Side-chain replacements in a minibinder against a DUF3892 protein

A binder for this site on the DUF3892 domain-containing protein from Micrococcales has to cover exposed hydrophobic side chains on β-strands while accommodating the charged and polar groups beside them, which are costly to strip of water. The structures and binding changes described here all came from computation, not measurement.

Target sequence: MRYIRAVHVDSPGTRNEHISSVKYTFSTSGAVFAATRDGVAAEIRAGHIYRTHNDQTGAEAPVIAATSMSGRPYITTIADGRESNNLLGLPRF

Starting binder, 86 residues: SSEMTIAEMEAELLYMSGDDGEKELKERKETIEWFKKALERLKKGEPIKDPQVTIAELEEVIAVAEAYMERYKKLYEAYKAAKAAQ

Predicted starting complex, target first:
């Protein structure tokens, strides 16, 4: 399992499509790795599983790869009842 | 021959999961169940958080995640058997 802990966003940083890269770990503690948004999307389509992990709340949400209306790949979360901004609410770097 | 050594199995398991094999299988199953619940909502015409996600995309993600989980499970069981024979 890969846990996204932080996101880098392009301006204006208000939508999941603005996420350009992530920091992730294989456990809730441990070595931190970096990946581009396109790299994460490709890995999800290959069968790797990413979850968000918010260190402040402990909240986790599954991440999927999708295609925007413009045809660009992006990453997003699907519905849960607890967090509204599971990716954009993570710490930014 | 093309058989994996224990060290090669360990390296591949780490690449696929980075964590304990039993915990990884449990977490993968839970994540796939989350995806299936979202798929059921879409098929009923109920909204999900990201309206750009389609039934076809979610079906593809589930299929790939299940196939990858089965590959991981097979490797993990082979690893456990090899370790037990050591």
């Amino acid at each position: 399992m890969r846990y996204i802990r932080a996101v880098h966003v392009d301006s204006p940083g208000t939508r999941n499509e603005h996420i350009s890269s992530v920091k992730y770990t294989f456990s809730t503690s441990g070595a931190v790795f970096a990946a581009t948004r396109d790299g994460v999307a490709a890995e999800i389509r290959a069968g790797h599983i990413y979850r968000t992990h918010n260190d402040q709340t402990g909240a986790e949400a599954p991440v999927i790869a999708a295609t925007s209306m413009s045809g660009r790949p992006y990453i997003t979360t699907i519905a849960d009842g607890r967090e509204s901004n599971n990716l954009l609410g993570l710490p930014r770097f | 021959s093309s058989e994996m050594t224990i060290a090669e199995m360990e390296a591949e398991l780490l690449y696929m999961s980075g964590d304990d094999g039993e915990k990884e299988l449990k977490e993968r199953k839970e994540t796939i169940e989350w995806f299936k619940k979202a798929l059921e909502r879409l098929k009923k015409g109920e909204p999900i958080k990201d309206p750009q996600v389609t039934i076809a995309e979610l079906e593809e993600v589930i299929a790939v995640a299940e196939a990858y989980m089965e590959r991981y499970k097979k490797l993990y069981e082979a690893y456990k058997a090899a370790k037990a024979a050591q």

Each round modified the running best, initially the starting binder. In round 1, Q52D gave a large predicted decrease in binding. The binder's loop glutamine had hydrogen-bonded to target E17, Y74 and the M69 backbone. The shorter aspartate kept only the Y74 bond and put a negative charge near E17, so repulsion probably compounded the loss.

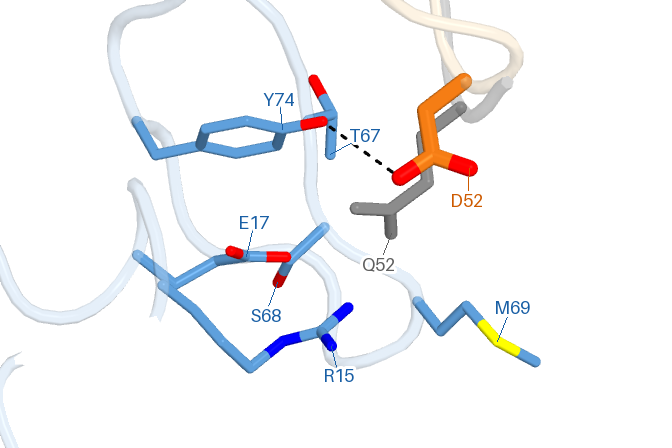
Q52D near target E17, M69 and Y74, with the old side chain gray, the new one orange and target residues blue. In every panel, a dashed line is a polar contact in that particular model; the discussion ignores those that don't recur across predictions.

In round 2, the model indicated that V53S greatly diminished binding. Valine in this binder loop had rested against target I64, whereas serine found no lasting partner. Binder F35 and A38 also left target I78, suggesting a wider loss of hydrophobic cover.

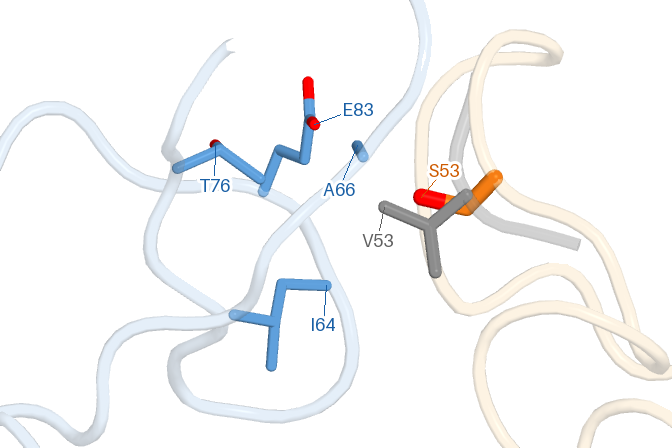
V53S beside target I64, A66 and T76.

Round 3 tested R41G, which left modeled binding about unchanged. Neither arginine nor glycine at this position in the binder's second helix made steady contact with the target, which may explain the indifference. R41 stayed.

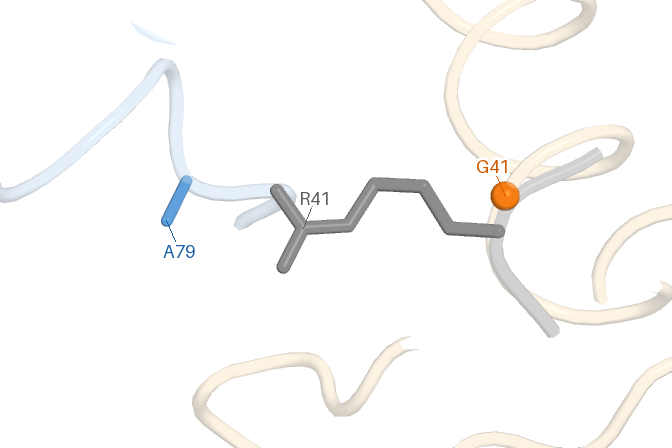
R41G with target A79.

In round 4, S17G helped predicted binding and was carried forward. Both loop residues made the same backbone-to-backbone hydrogen bond with target M1. Glycine may have accommodated that geometry with less strain. Elsewhere, binder W34 gained packing against target R51 and A61, and binder V61 against target I44.

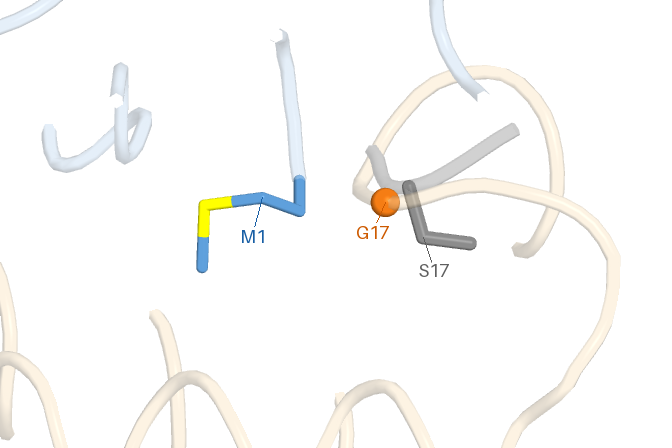
S17G beside target M1.

Round 5, T31E, produced a much worse binder by prediction. Threonine in the second helix had lain against target I49 and hydrogen-bonded to target R51. Glutamate formed a salt bridge with R51 and touched target P62, but gave up I49. The bridge probably could not repay the cost of placing a charge among nonpolar residues.

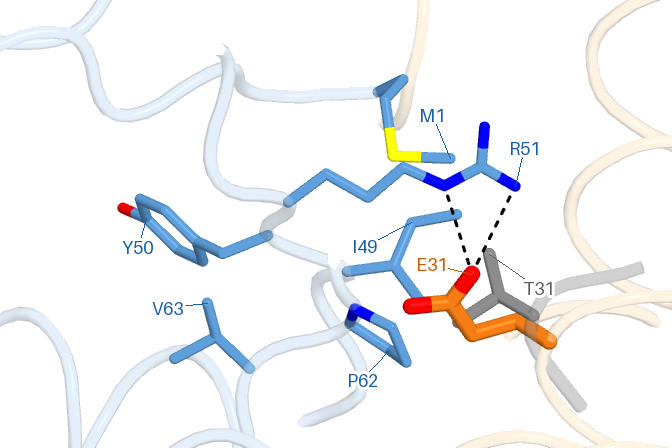
T31E among target I49, R51 and P62.

In round 6, the Y68G variant was predicted to perform far better than the running best and took its place. Tyrosine in the third helix had contacted target G47 and H48, hydrogen-bonding to the latter, while glycine only grazed G47. However, new hydrogen bonds joined binder Y15 to target E43 and binder R71 to the backbone of target A46. Removing the ring may have let its neighbors settle more favorably.

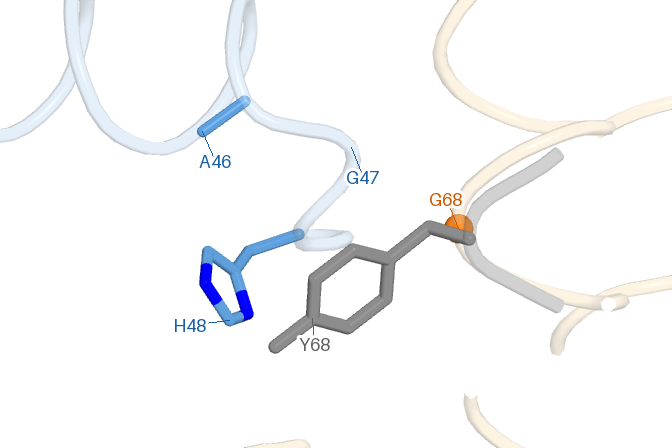
Y68G next to target A46, G47 and H48.

For L14E in round 7, the computed change in binding was negligible, and leucine stayed. Both side chains in the first helix merely brushed target F26, apparently too lightly for their different chemistry to matter.

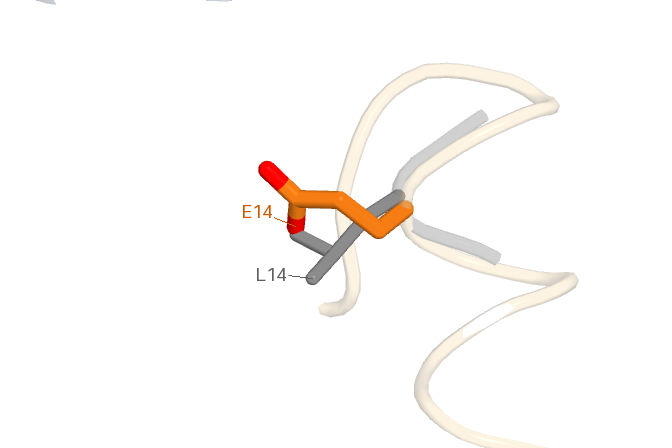
L14E, with no target residue close enough to be drawn.

According to the model, E57L in round 8 likely had little effect on binding, and it was not kept. Leucine in the third helix preserved packing on target A66 but could not reproduce glutamate's hydrogen bond to the backbone of target T67. Binder Q52 also lost its bond to target E17, so neither bond appeared indispensable.

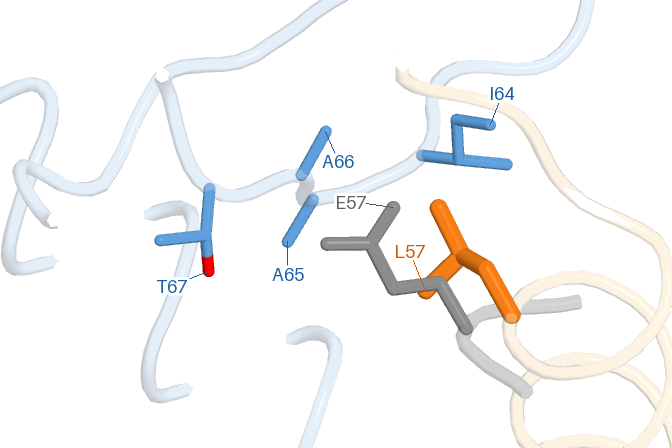
E57L along target I64, A65, A66 and T67.

In round 9, the modeled complex suggested that E57D with E60S tightened binding, and both entered the running best. In the third helix, D57 only skimmed target I64, A65 and A66, and S60 dropped a marginal contact with target R45. Binder L58 now reached I64, and binder K49 bonded to target T77, although binder T31 and F35 lost some packing. Shorter side chains may have improved the fit, but neither replacement was tested alone.

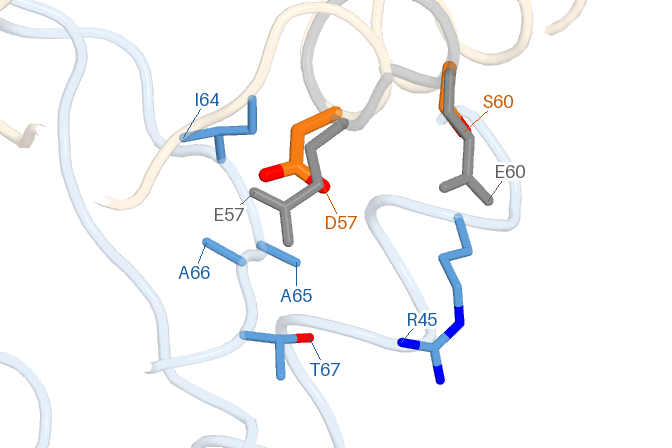
E57D and E60S near target R45, I64 and A66.

Round 10 combined M16Q and D57F, which badly hurt predicted binding. Glutamine in the first helix leaned on target H48, and phenylalanine covered target I64 and A66. Meanwhile, binder K49, D50 and Q52 lost contacts with target T77, T76 and E17, respectively. The ring may have displaced that binder loop, though the two replacements' effects could not be separated.

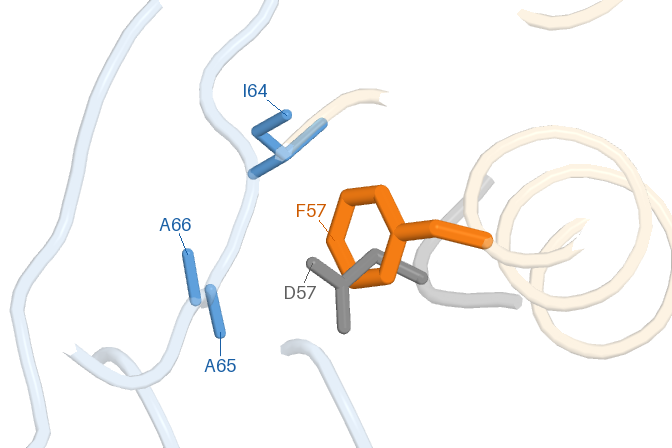
D57F beside target I64, A65 and A66.

Round 11 paired K49M with V64R and brought no appreciable change in predicted binding, so neither was kept. Methionine in the loop lost lysine's hydrogen bonds to target T77 and S84 but lay against target A79 and E83. Arginine in the third helix retained valine's contact with target R45, though not with G47. Gains and losses may have offset each other.

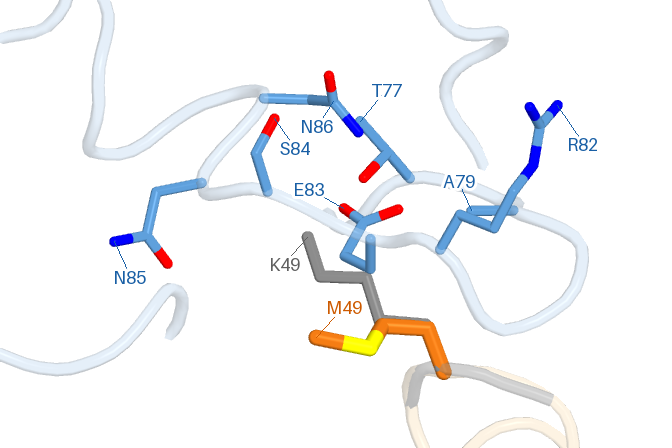
K49M near target T77, A79, E83 and S84.

In round 12, V61L performed worse than the running best in the model. Both side chains in the third helix touched target I64, but binder L58 lost its own contact there, while binder F35 and A38 gained packing. The longer leucine may have crowded the patch, although the contacts gave no clear explanation.

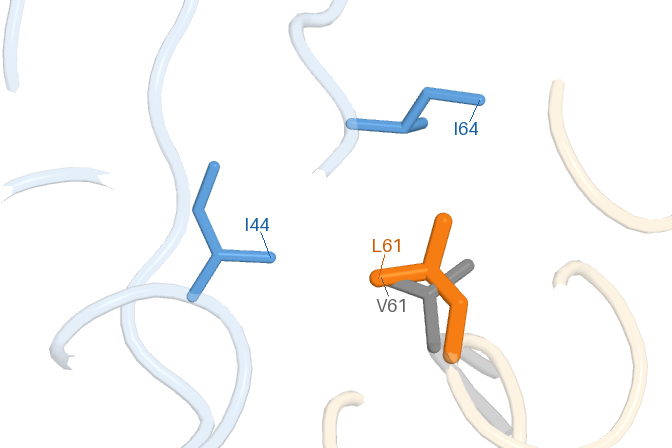
V61L with target I44 and I64.

Round 13, G17E, gave a predicted decrease in binding. The binder loop lost its backbone hydrogen bond to target M1, and glutamate found no steady substitute. Together with the serine result, this suggested that the loop fitted best without a side chain here.

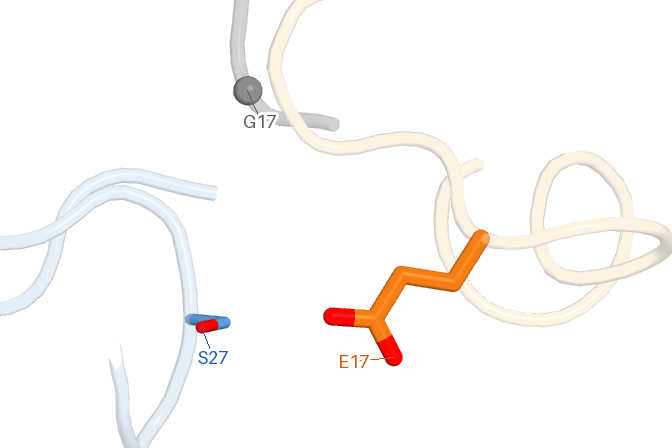
G17E near target S27, with the old binder laid onto the new pose.

In round 14, D50V with V53W was expected to diminish binding greatly. Valine gave up aspartate's hydrogen bonds to target Y74 and T76. Tryptophan spread across target I64, A66 and I78, but binder Q52, in the same loop, lost its bonds to target E17 and M69. The extra hydrophobic contact apparently did not compensate for the disrupted polar network, though neither replacement could be blamed alone.

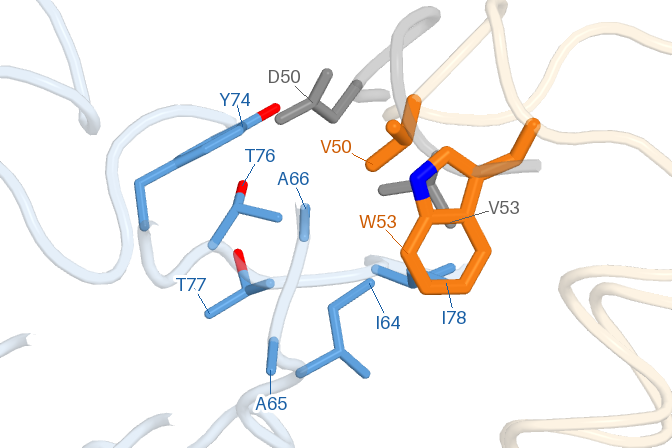
D50V and V53W among target I64, Y74, T76 and I78.

The modeled complex for K49E in round 15 suggested essentially unchanged binding, and lysine stayed. Glutamate kept a hydrogen bond to target T77 and contact with target A79, and bonded to target N86 instead of S84. Tolerance of this reversal implied that the positive charge was unnecessary.

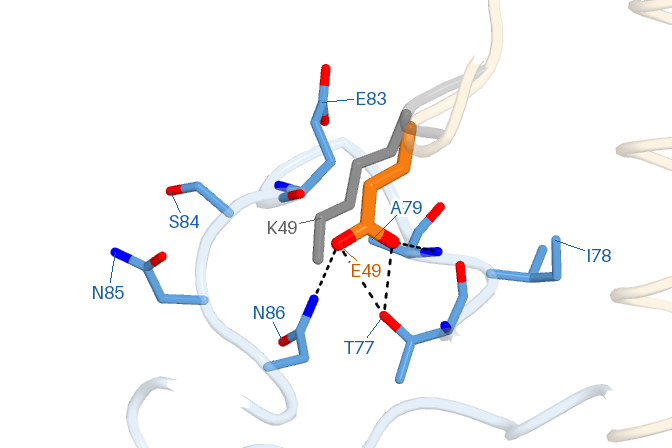
K49E beside target T77, A79, E83 and N86.

Round 16 evaluated Q52I, which hurt predicted binding. Isoleucine still rested on target Y74 but lost all of glutamine's hydrogen bonds and its packing on target S68 and M69. As with aspartate, the result suggested a need for a longer, neutral polar side chain.

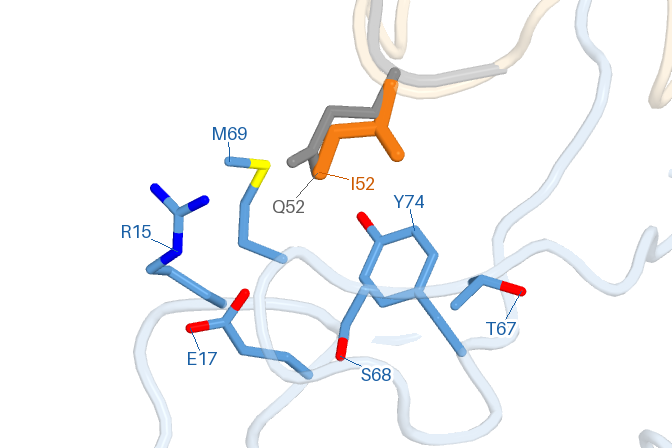
Q52I near target E17, S68, M69 and Y74.

Round 17, K49S, gave a binder predicted to be about as good as the running best, and it was not adopted. Serine hydrogen-bonded to the target backbone at T77 and A79, which perhaps made up for losing lysine's bond to target S84.

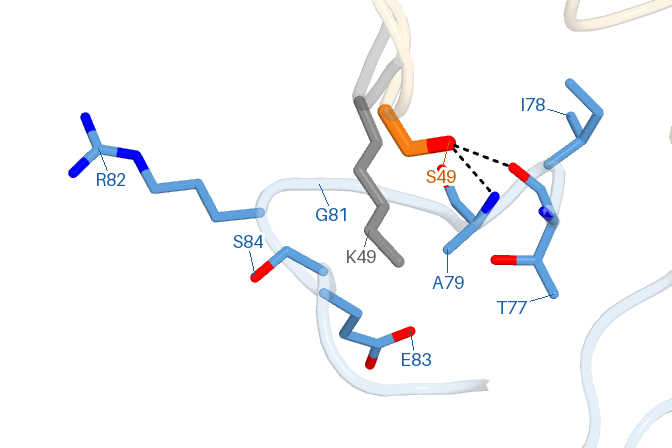
K49S beside target T77, I78 and A79.

The best design overall came from round 9 and carried S17G, E57D, E60S and Y68G. It ranked far above the start in predicted binding, with a confidently modeled interface.

Final sequence: SSEMTIAEMEAELLYMGGDDGEKELKERKETIEWFKKALERLKKGEPIKDPQVTIADLESVIAVAEAGMERYKKLYEAYKAAKAAQ

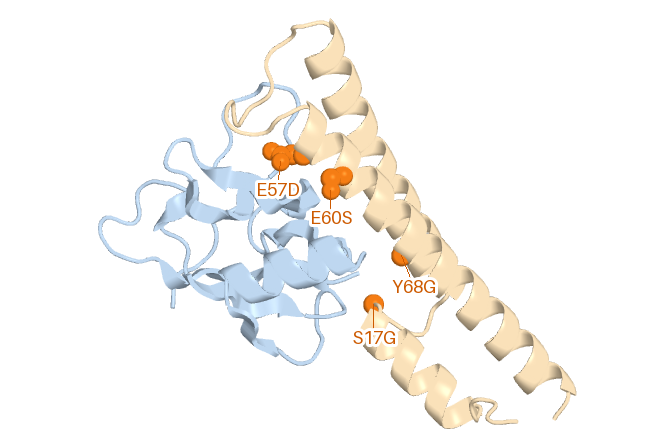
The final complex, with the target pale blue, the binder pale orange and side chains that differ from the start as orange spheres.

The predictions favored a binder that covered target I49, P62, I64 and I78, here through binder T31, W34, F35, V53, L58 and V61. Compact, uncharged side chains did best at binder positions 31, 53 and 61. Beside this patch, the favored design used binder D50 and Q52 to hydrogen-bond around target Y74, with the clearest evidence for glutamine at 52.

The predictions also favored glycine at binder positions 17 and 68, facing target M1 and G47, and the short pair D57 and S60, while binder positions 14, 41 and 49 tolerated the replacements tried. On the binder, they argued against acidic residues at 17, 31 or 52, a nonpolar residue at 52, serine at 53 and leucine at 61. Large aromatic rings at 53 and 57 were disfavored too, although each was tested only alongside another replacement.